The target is a GPP34 family phosphoprotein from Eubacteriales.

Target sequence: MAKELSMTEKYALLMLYGGGNRTDFMACQSTAGIVLGGLFELLQSKHIFVGRGNKLMTDRKTGSVNEWQATLYDNICGHSAKSIQGWLEYYCFSATYKSIRPVVDDVLNTLAHKGYISIRWRRGLFRKKRSVAINTAQSASIIDGFVTGVQDGQDNDEIIFCAEMLLLADVFKSYFPMGKRWAIKSTLNDYKHSSMWKMMEPYADAVRSFNYQNTVYTGASQ

Starting nanobody, numbered sequentially along its chain: QVQLQESGGGLVQAGGSLRLSCAASGSNASIYAMGWYRQAPGKEREFVAGIDTSGSTAYADSVKGRFTISRDNDTVYLQMNSLKPEDTAVYYCAAVGRRNGKSFATFYYWGQGTQVTVSS

A model of the two together, with the target as the first chain:
């Protein structure tokens, strides 16, 4: 039986399916969905909360986090407190993407353990490289559910989150032809009363304005 | 209901220009964007250009740099320069609304289409 996926795990799967071989989550636009999704889900589960100065805090009294969240949560606990914007900058506007790699690995490893992908390591010129293959039979209901949810315009936090993050990462085009995605983007942008959209908007704006130059450095550090 | 009135189509030589216009009229509809689609014989209808209420534009790759979409109130214009025979098609004005206020599901209003023919 297929295991239930979280919003962030669904985003990662949709990125891998739509982005294909180029998806490595080592660019600001693709990494942002992992960071924001992870932080929003830790807030929702009350493992973290917004404290003084809009900084993310933990009292460590809520139970253990899911495996896919483990490194992210440990980093929040082990660093001086930062806001959501601060964590986005720490992970996504970094020159090397060194800190985000273990967070991405947690998400991908849980997708592999749940049977949605397989991960293969191969020898590169200078380091091992990860190759990911989608189990399309296992993933079909998640992908179809996303496509249908977007076409129906569902006011659903996961649908809205994934649509916005895939638009940001320029992977939404793999799911919808230009005419459909342009129209969906127009009505989605006008649909401002979604709580998910309101939560995401300032951070999506920050990512859009960010210079792509910072992602060139990550090609050396895979 | 939203009603779309297109004009400006015709026959033109390759390298020439045409300007299409589309006036939207009616009551009770929220329109978030307007644009143009085209359909050549034996092909599927394809997106050409769109403009939303903020003035943000989008263009198909095949027309970028040659076509310009603009808006003046409820009228949308498509300036088509450097026309090629492959631009020959019926051009449809489209207006985009939401199907209802509780979702972002799109709803399209369509014009009847105007023929553009580019001879070489």
């Amino acid at each position: 039986m297929a295991k239930e996926l979280s919003m962030t795990e669904k985003y990662a799967l949709l990125m891998l399916y739509g982005g294909g071989n180029r998806t490595d989550f080592m660019a600001c636009q693709s990494t942002a969905g992992i960071v924001l999704g992870g932080l929003f889900e830790l807030l929702q589960s009350k493992h973290i909360f917004v404290g003084r100065g809009n900084k993310l805090m933990t009292d460590r009294k809520t139970g253990s986090v899911n495996e896919w969240q483990a490194t992210l949560y440990d980093n929040i606990c082990g660093h001086s407190a930062k806001s959501i914007q601060g964590w986005l900058e720490y992970y996504c506007f970094s020159a090397t993407y060194k800190s985000i790699r273990p967070v991405v690995d947690d998400v991908l490893n849980t997708l592999a353990h749940k049977g949605y992908i397989s991960i293969r390591w191969r020898r590169g010129l200078f380091r091992k490289k990860r190759s990911v293959a989608i189990n399309t039979a296992q993933s079909a209901s998640i992908i179809d559910g996303f496509v249908t949810g977007v076409q129906d315009g569902q006011d659903n936090d996961e649908i809205i989150f994934c649509a916005e993050m895939l638009l940001l990462a320029d992977v939404f085009k793999s799911y919808f032809p230009m005419g459909k995605r342009w129209a969906i983007k127009s009505t989605l942008n006008d649909y401002k009363h979604s709580s998910m959209w309101k939560m995401m908007e300032p951070y999506a704006d920050a990512v859009r304005s960010f210079n792509y130059q910072n992602t060139v450095y990550t090609g050396a550090s895979q | 209901q939203v009603q779309l009135q297109e004009s400006g189509g015709g026959l033109v030589q390759a390298g020439g220009s045409l300007r299409l216009s589309c006036a939207a009229s009616g009551s009770n509809a929220s329109i978030y964007a307007m644009g143009w689609y085209r359909q050549a014989p034996g092909k599927e209808r394809e997106f050409v250009a769109g403009i939303d209420t903020s003035g943000s534009t989008a263009y198909a790759d095949s027309v970028k740099g040659r076509f310009t979409i603009s808006r003046d109130n409820d009228t949308v214009y498509l300036q088509m320069n450097s026309l090629k025979p492959e631009d020959t098609a019926v051009y449809y004005c489209a207006a985009v609304g939401r199907r209802n206020g509780k979702s972002f599901a799109t709803f399209y209003y369509w014009g009847q289409g105007t023929q553009v023919t580019v001879s070489s």

All structures and outcomes here are computed predictions, with no binding measurements behind them.

## G101P

What happens when proline replaces Gly101 in the binder's CDR3? The modelled interface improves, and G101P becomes the reference. A backbone hydrogen bond to target His193 disappears, along with some nearby packing, and the proline only grazes the target. However, binder Ser103 gains hydrogen bonds to the backbone of target Asp152 and Gly153, and binder Tyr37 now meets target Trp182. Proline may help by restricting the loop's shape.

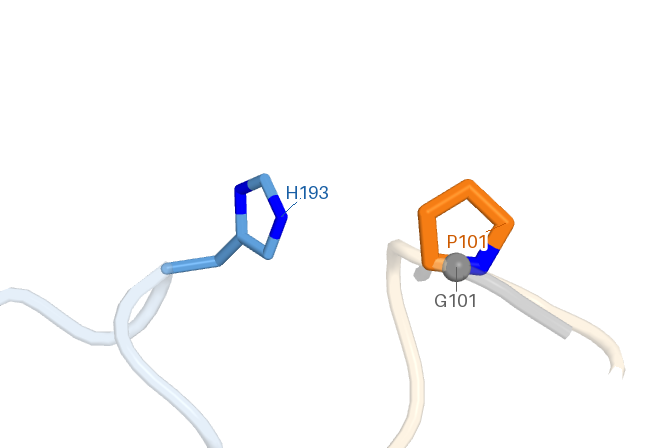
G101P is shown near target His193, with the old side chain gray, the new one orange and the target blue. Only one of the repeated predictions is pictured each time, with dashes for its possible hydrogen bonds; only those that persist from model to model count as bonds in the text.

## A33F

How does phenylalanine fare in place of CDR1's Ala33? A33F ranks far worse than the reference. Alanine rests its methyl group against target Trp182, whereas the variant cannot be placed reliably on the target. There is probably too little room for a ring.

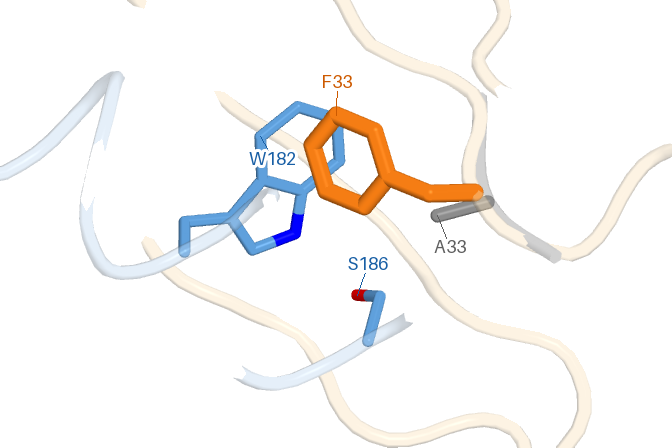
A33F is overlaid on the reference pose beside target Trp182 and Ser186.

## G35E

What does glutamate do at CDR1 position 35? With G35E, the modelled interface deteriorates sharply. The glycine lightly touches target Trp182, and no dependable binding arrangement emerges once it is replaced. Added bulk and a buried charge are both plausible causes.

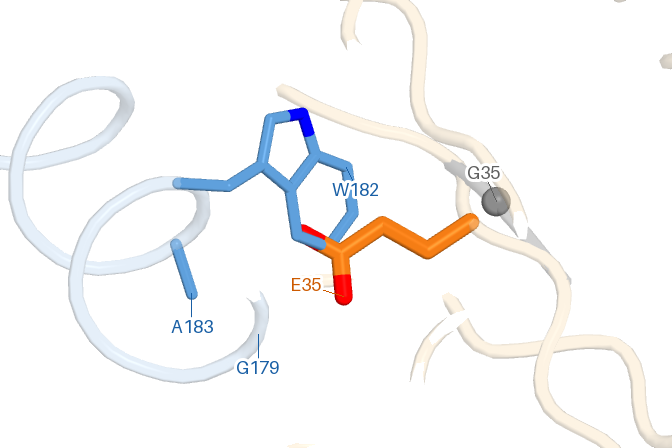
G35E is laid onto the reference pose with target Gly179, Trp182 and Ala183.

## Y32W and M34Y

What follows when CDR1 takes Y32W and M34Y together? The variant scores far below the reference. Binder Tyr32 lies against target Ser186 and Asp190, and binder Met34 skims target Trp182, but with the larger rings the nanobody's placement is uncertain. Either substitution, or both, could be crowding the site.

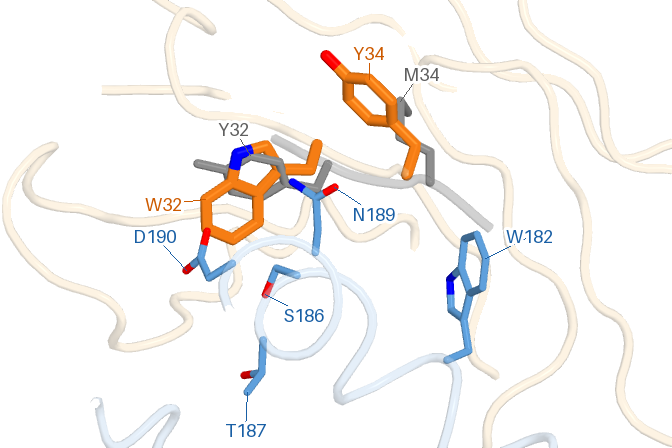
Y32W and M34Y appear with target Trp182, Ser186, Thr187, Asn189 and Asp190.

## T106P

How does proline compare with threonine at CDR3 position 106? T106P ranks better and joins G101P in the reference. Threonine touches target Ala183, Ile184 and Thr187, and proline keeps the first two. Binder Tyr32 picks up contact with target Thr187, and binder Phe104 with target Ile184. A compact, nonpolar ring plausibly suits this face of the target helix while stiffening the binder's loop.

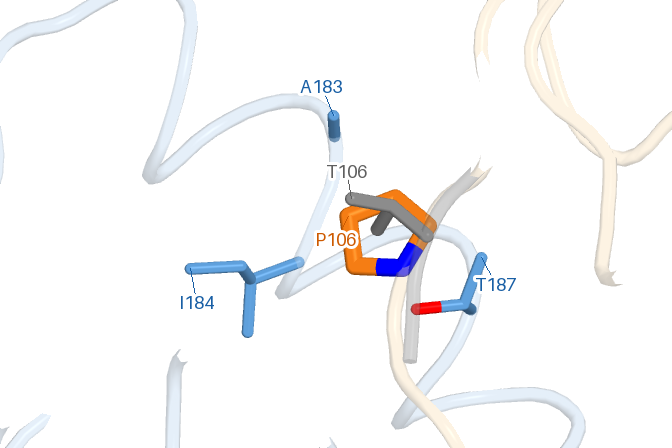
T106P is drawn with target Ala183, Ile184 and Thr187.

## G50D

What is the effect of aspartate at CDR2 position 50? G50D ranks much worse than the reference. Like Gly35, binder Gly50 only brushes target Trp182, and the variant has no trustworthy pose. Glycine may matter here for the space it leaves around the tryptophan.

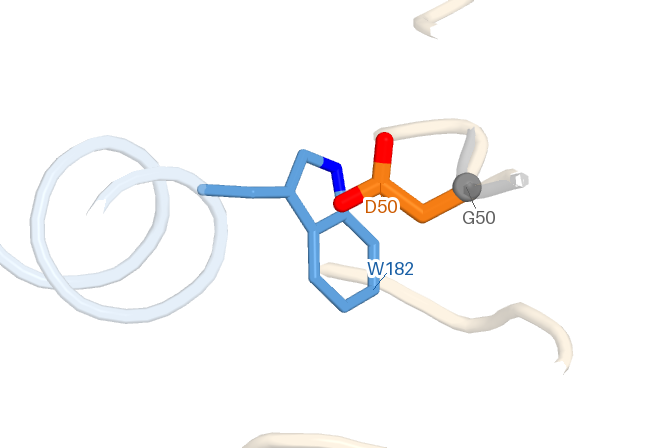
G50D is superimposed on the reference pose next to target Trp182.

## A105D

How does the design respond to A105D in CDR3? The modelled interface deteriorates greatly. The alanine sits against target Asp152, while the variant's position on the target is unresolved. Repulsion between two neighbouring carboxylates is a reasonable explanation.

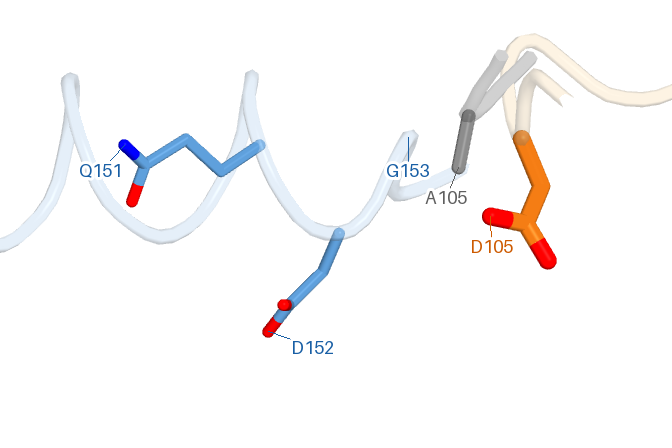
A105D is placed on the reference pose near target Gln151, Asp152 and Gly153.

## S103L and P106Q

Where does the CDR3 pair S103L and P106Q rank? It scores far below the reference. Leucine touches target Gly153 but lacks the hydroxyl with which serine bonds to the backbone there and at Asp152. Glutamine keeps proline's contacts and adds a hydrogen bond to target Thr187.

The nanobody also shifts, so its Tyr37 loses a hydrogen bond to target Gly179, its Val96 leaves target Trp182, and its Phe104 leaves target Ile184. These losses may outweigh the new bond, though neither substitution can be blamed alone.

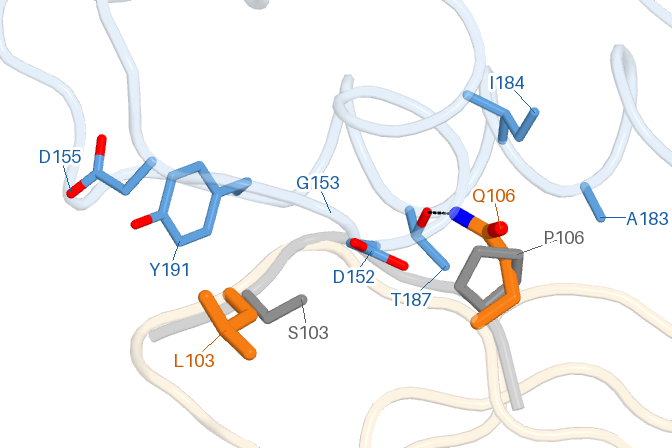
S103L and P106Q are shown with target residues including Asp152, Gly153, Ala183, Ile184 and Thr187.

## F104L

What happens when CDR3's Phe104 becomes leucine? F104L ranks far worse than the reference. Phenylalanine nestles among target Val150, Gly153, Gln154, Ile159, Ile160, Ile184, Leu188 and Tyr191, while its backbone hydrogen-bonds to target Gly153 and Thr187. The variant yields no reliable complex, perhaps because leucine fills too little of this largely hydrophobic pocket.

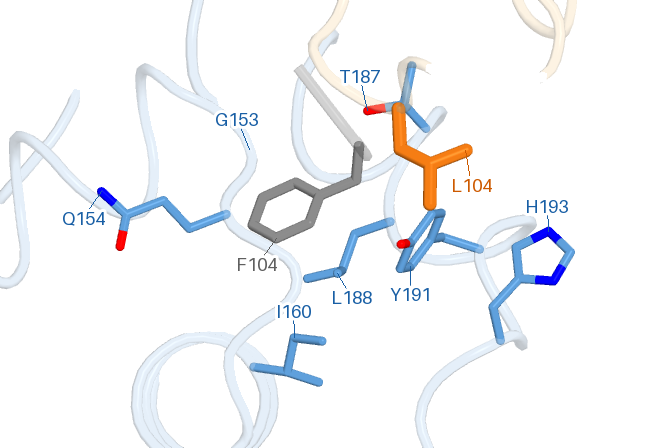
F104L is overlaid on the reference pose among target residues including Gly153, Ile160, Leu188 and Tyr191.

## Y32A and F104Y

What comes of combining Y32A in CDR1 with F104Y in CDR3? The variant scores about level with the reference and is not carried forward. Binder Ala32 still touches target Ser186, Thr187 and Asp190. Binder Tyr104 stays in the pocket, adding a hydrogen bond to the backbone of target Gln154 and packing with Thr187, but losing Ile159 and Ile184. Binder Lys102 loses its backbone bond to target Tyr191. Gains and losses may cancel, although the separate effects are unknown.

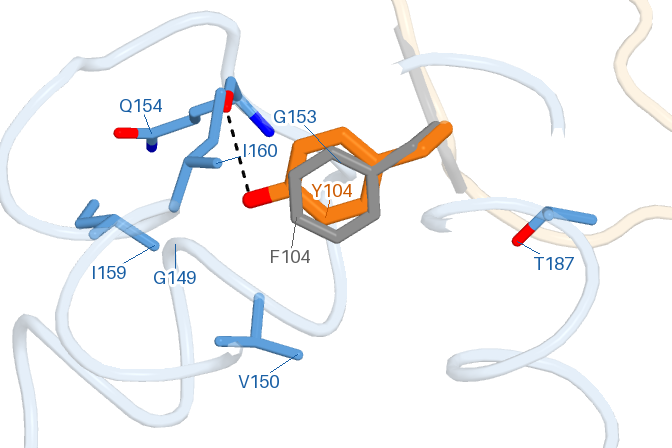
F104Y appears among target residues including Val150, Gln154, Ile159, Ile160 and Thr187.

## F104H

How does histidine fare at binder position 104? F104H scores far below the reference. Where phenylalanine makes extensive contact with the target pocket, histidine leaves the model without a convincing pose. Its smaller, more polar ring is probably a poor match for the valine, isoleucine and leucine lining.

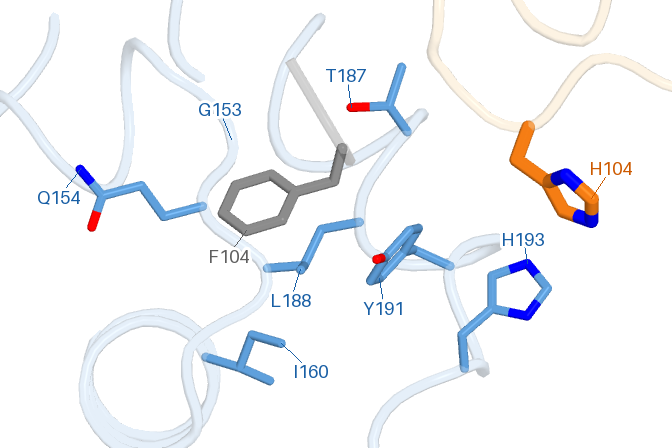
F104H is laid onto the reference pose with target residues including Gly153, Ile160, Leu188 and Tyr191.

## G50S

What does serine do in place of CDR2's Gly50? The modelled interface deteriorates severely with G50S. Glycine's glancing contact with target Trp182 gives way to an uncertain placement, as it does with aspartate. Since serine is small and neutral, the likely issue is space or a backbone shape that needs glycine, more than charge.

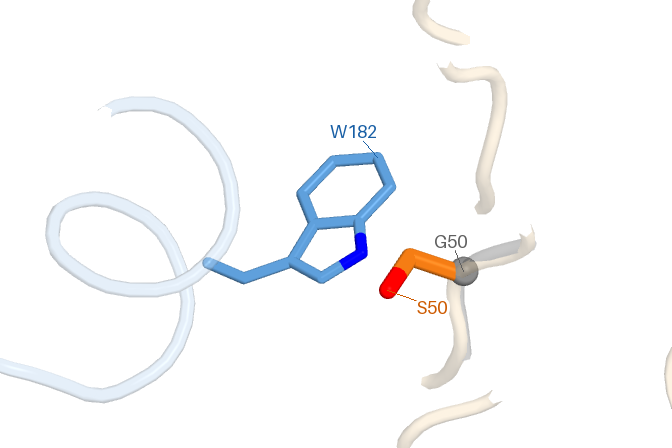
G50S is set on the reference pose beside target Trp182.

## Y32A and G97L

What results from pairing Y32A in CDR1 with G97L in CDR3? The variant scores above the reference and replaces it, retaining G101P and T106P. Binder Ala32 keeps contact with target Thr187 and Asp190 but leaves Ser186. Binder Leu97, like the glycine before it, hardly reaches target Thr187. Binder Phe104 also loses target Ile159, and binder Tyr108 its hydrogen bond to target Gly179. The contacts do not explain the gain, and neither substitution is tested alone.

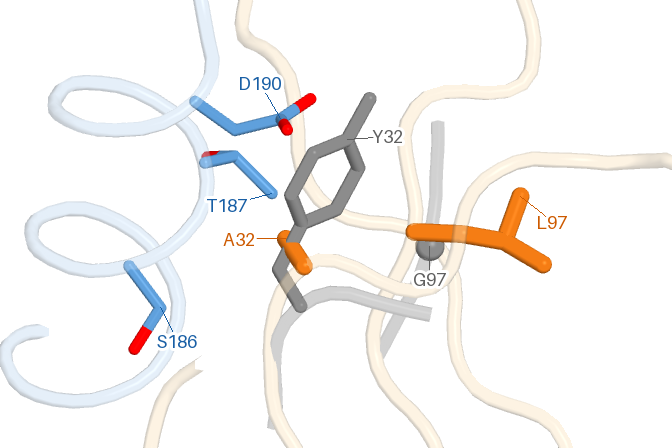
Y32A and G97L are drawn with target Ser186, Thr187 and Asp190.

## F104L with Ala32 and Leu97

How does F104L behave in this updated reference? It again ranks far worse. This time a pose is available: leucine preserves both backbone hydrogen bonds and touches target Gly153, Leu188 and Tyr191, but misses Val150, Gln154, Ile160 and Ile184. Binder Lys102, Ser103 and Ala105 lose contacts too. This suggests that a filled pocket helps seat the surrounding loop.

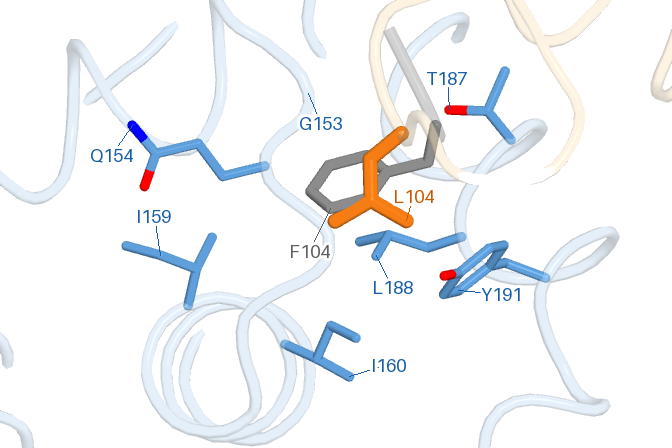
F104L is shown among target residues including Gly153, Gln154, Ile160, Leu188 and Tyr191.

## A32N and G50D

What happens with A32N in CDR1 and G50D in CDR2? Together they score far below the reference. Binder Ala32 touches target Thr187 and Asp190, and binder Gly50 borders target Trp182, but the variant cannot be positioned with confidence. G50D alone has a similar effect in an earlier reference, so little can be inferred about asparagine.

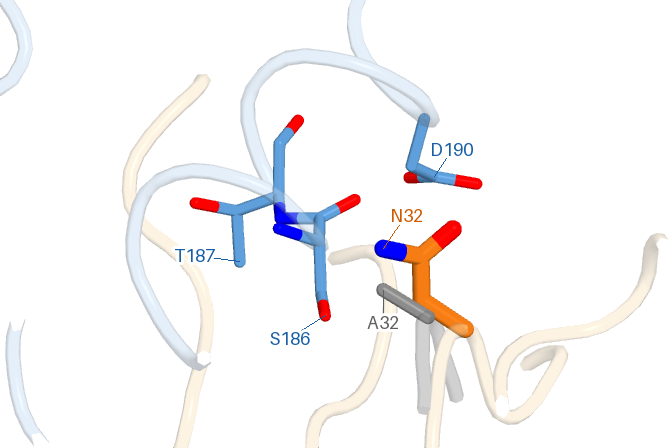
A32N is overlaid on the reference pose near target Ser186, Thr187 and Asp190.

## P106S

How does serine compare with proline at CDR3 position 106? P106S ranks worse, and the reference keeps proline. Serine trades packing against target Ala183 and Ile184 for hydrogen bonds to the Ala183 backbone and Thr187. Binder Arg98 and Phe104 gain contact with target Asp190 and Thr187, respectively. As the comparison with threonine also suggests, proline's rigidity and nonpolar surface seem more useful here than a hydroxyl.

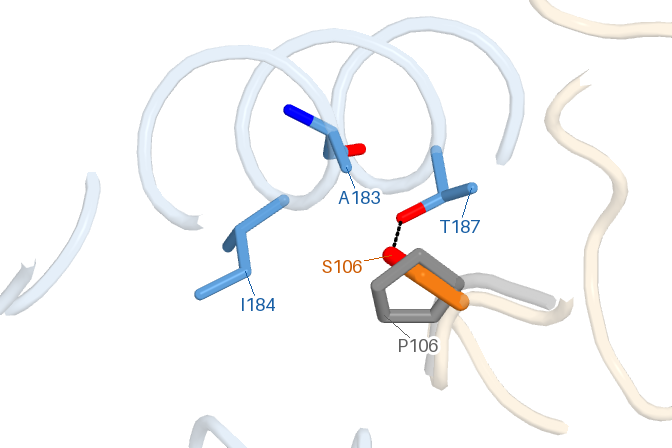
P106S appears with target Ala183, Ile184 and Thr187.

## What the predictions favor

Which design ranks best overall? It carries Y32A, G97L, G101P and T106P, scores far above the starting nanobody, and has a confidently predicted interface.

Final sequence: QVQLQESGGGLVQAGGSLRLSCAASGSNASIAAMGWYRQAPGKEREFVAGIDTSGSTAYADSVKGRFTISRDNDTVYLQMNSLKPEDTAVYYCAAVLRRNPKSFAPFYYWGQGTQVTVSS

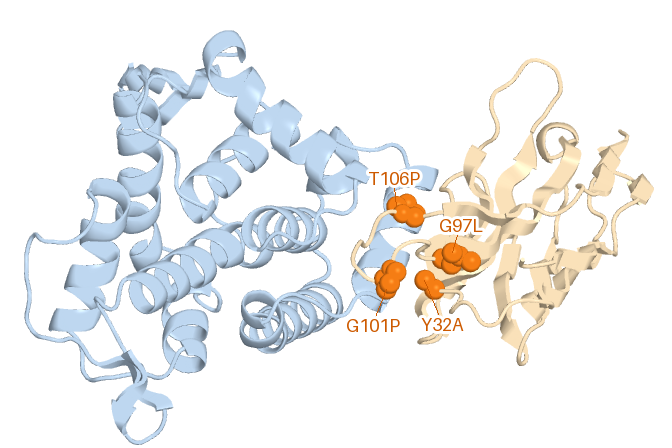
The whole final complex shows the target in pale blue and the binder in pale orange, with side chains that differ from the start as orange spheres.

What does this target want from a binder? The predictions favor a large, hydrophobic aromatic ring at binder position 104, filling the pocket lined by target Val150, Ile160, Ile184, Leu188 and Tyr191. Phenylalanine serves well, and tyrosine is tolerated alongside Y32A. Around it, they favor prolines at binder positions 101 and 106, with Ser103 bonding to the target's loop backbone and a small, uncharged Ala105. In the final model, binder Arg98 also forms a salt bridge with target Asp190, and the backbone of binder Lys102 bonds to target Tyr191. Binder Ala32 and Leu97 are favored as a pair.

The other centre of the modelled interface is target Trp182, surrounded by binder Ala33, Tyr37, Phe47 and Val96. Here the predictions favor leaving room, with alanine at binder position 33 and glycine at 35 and 50. They argue against added bulk at those positions, leucine or histidine at 104, aspartate facing target Asp152, and trading the packing of binder Pro106 for hydrogen bonds.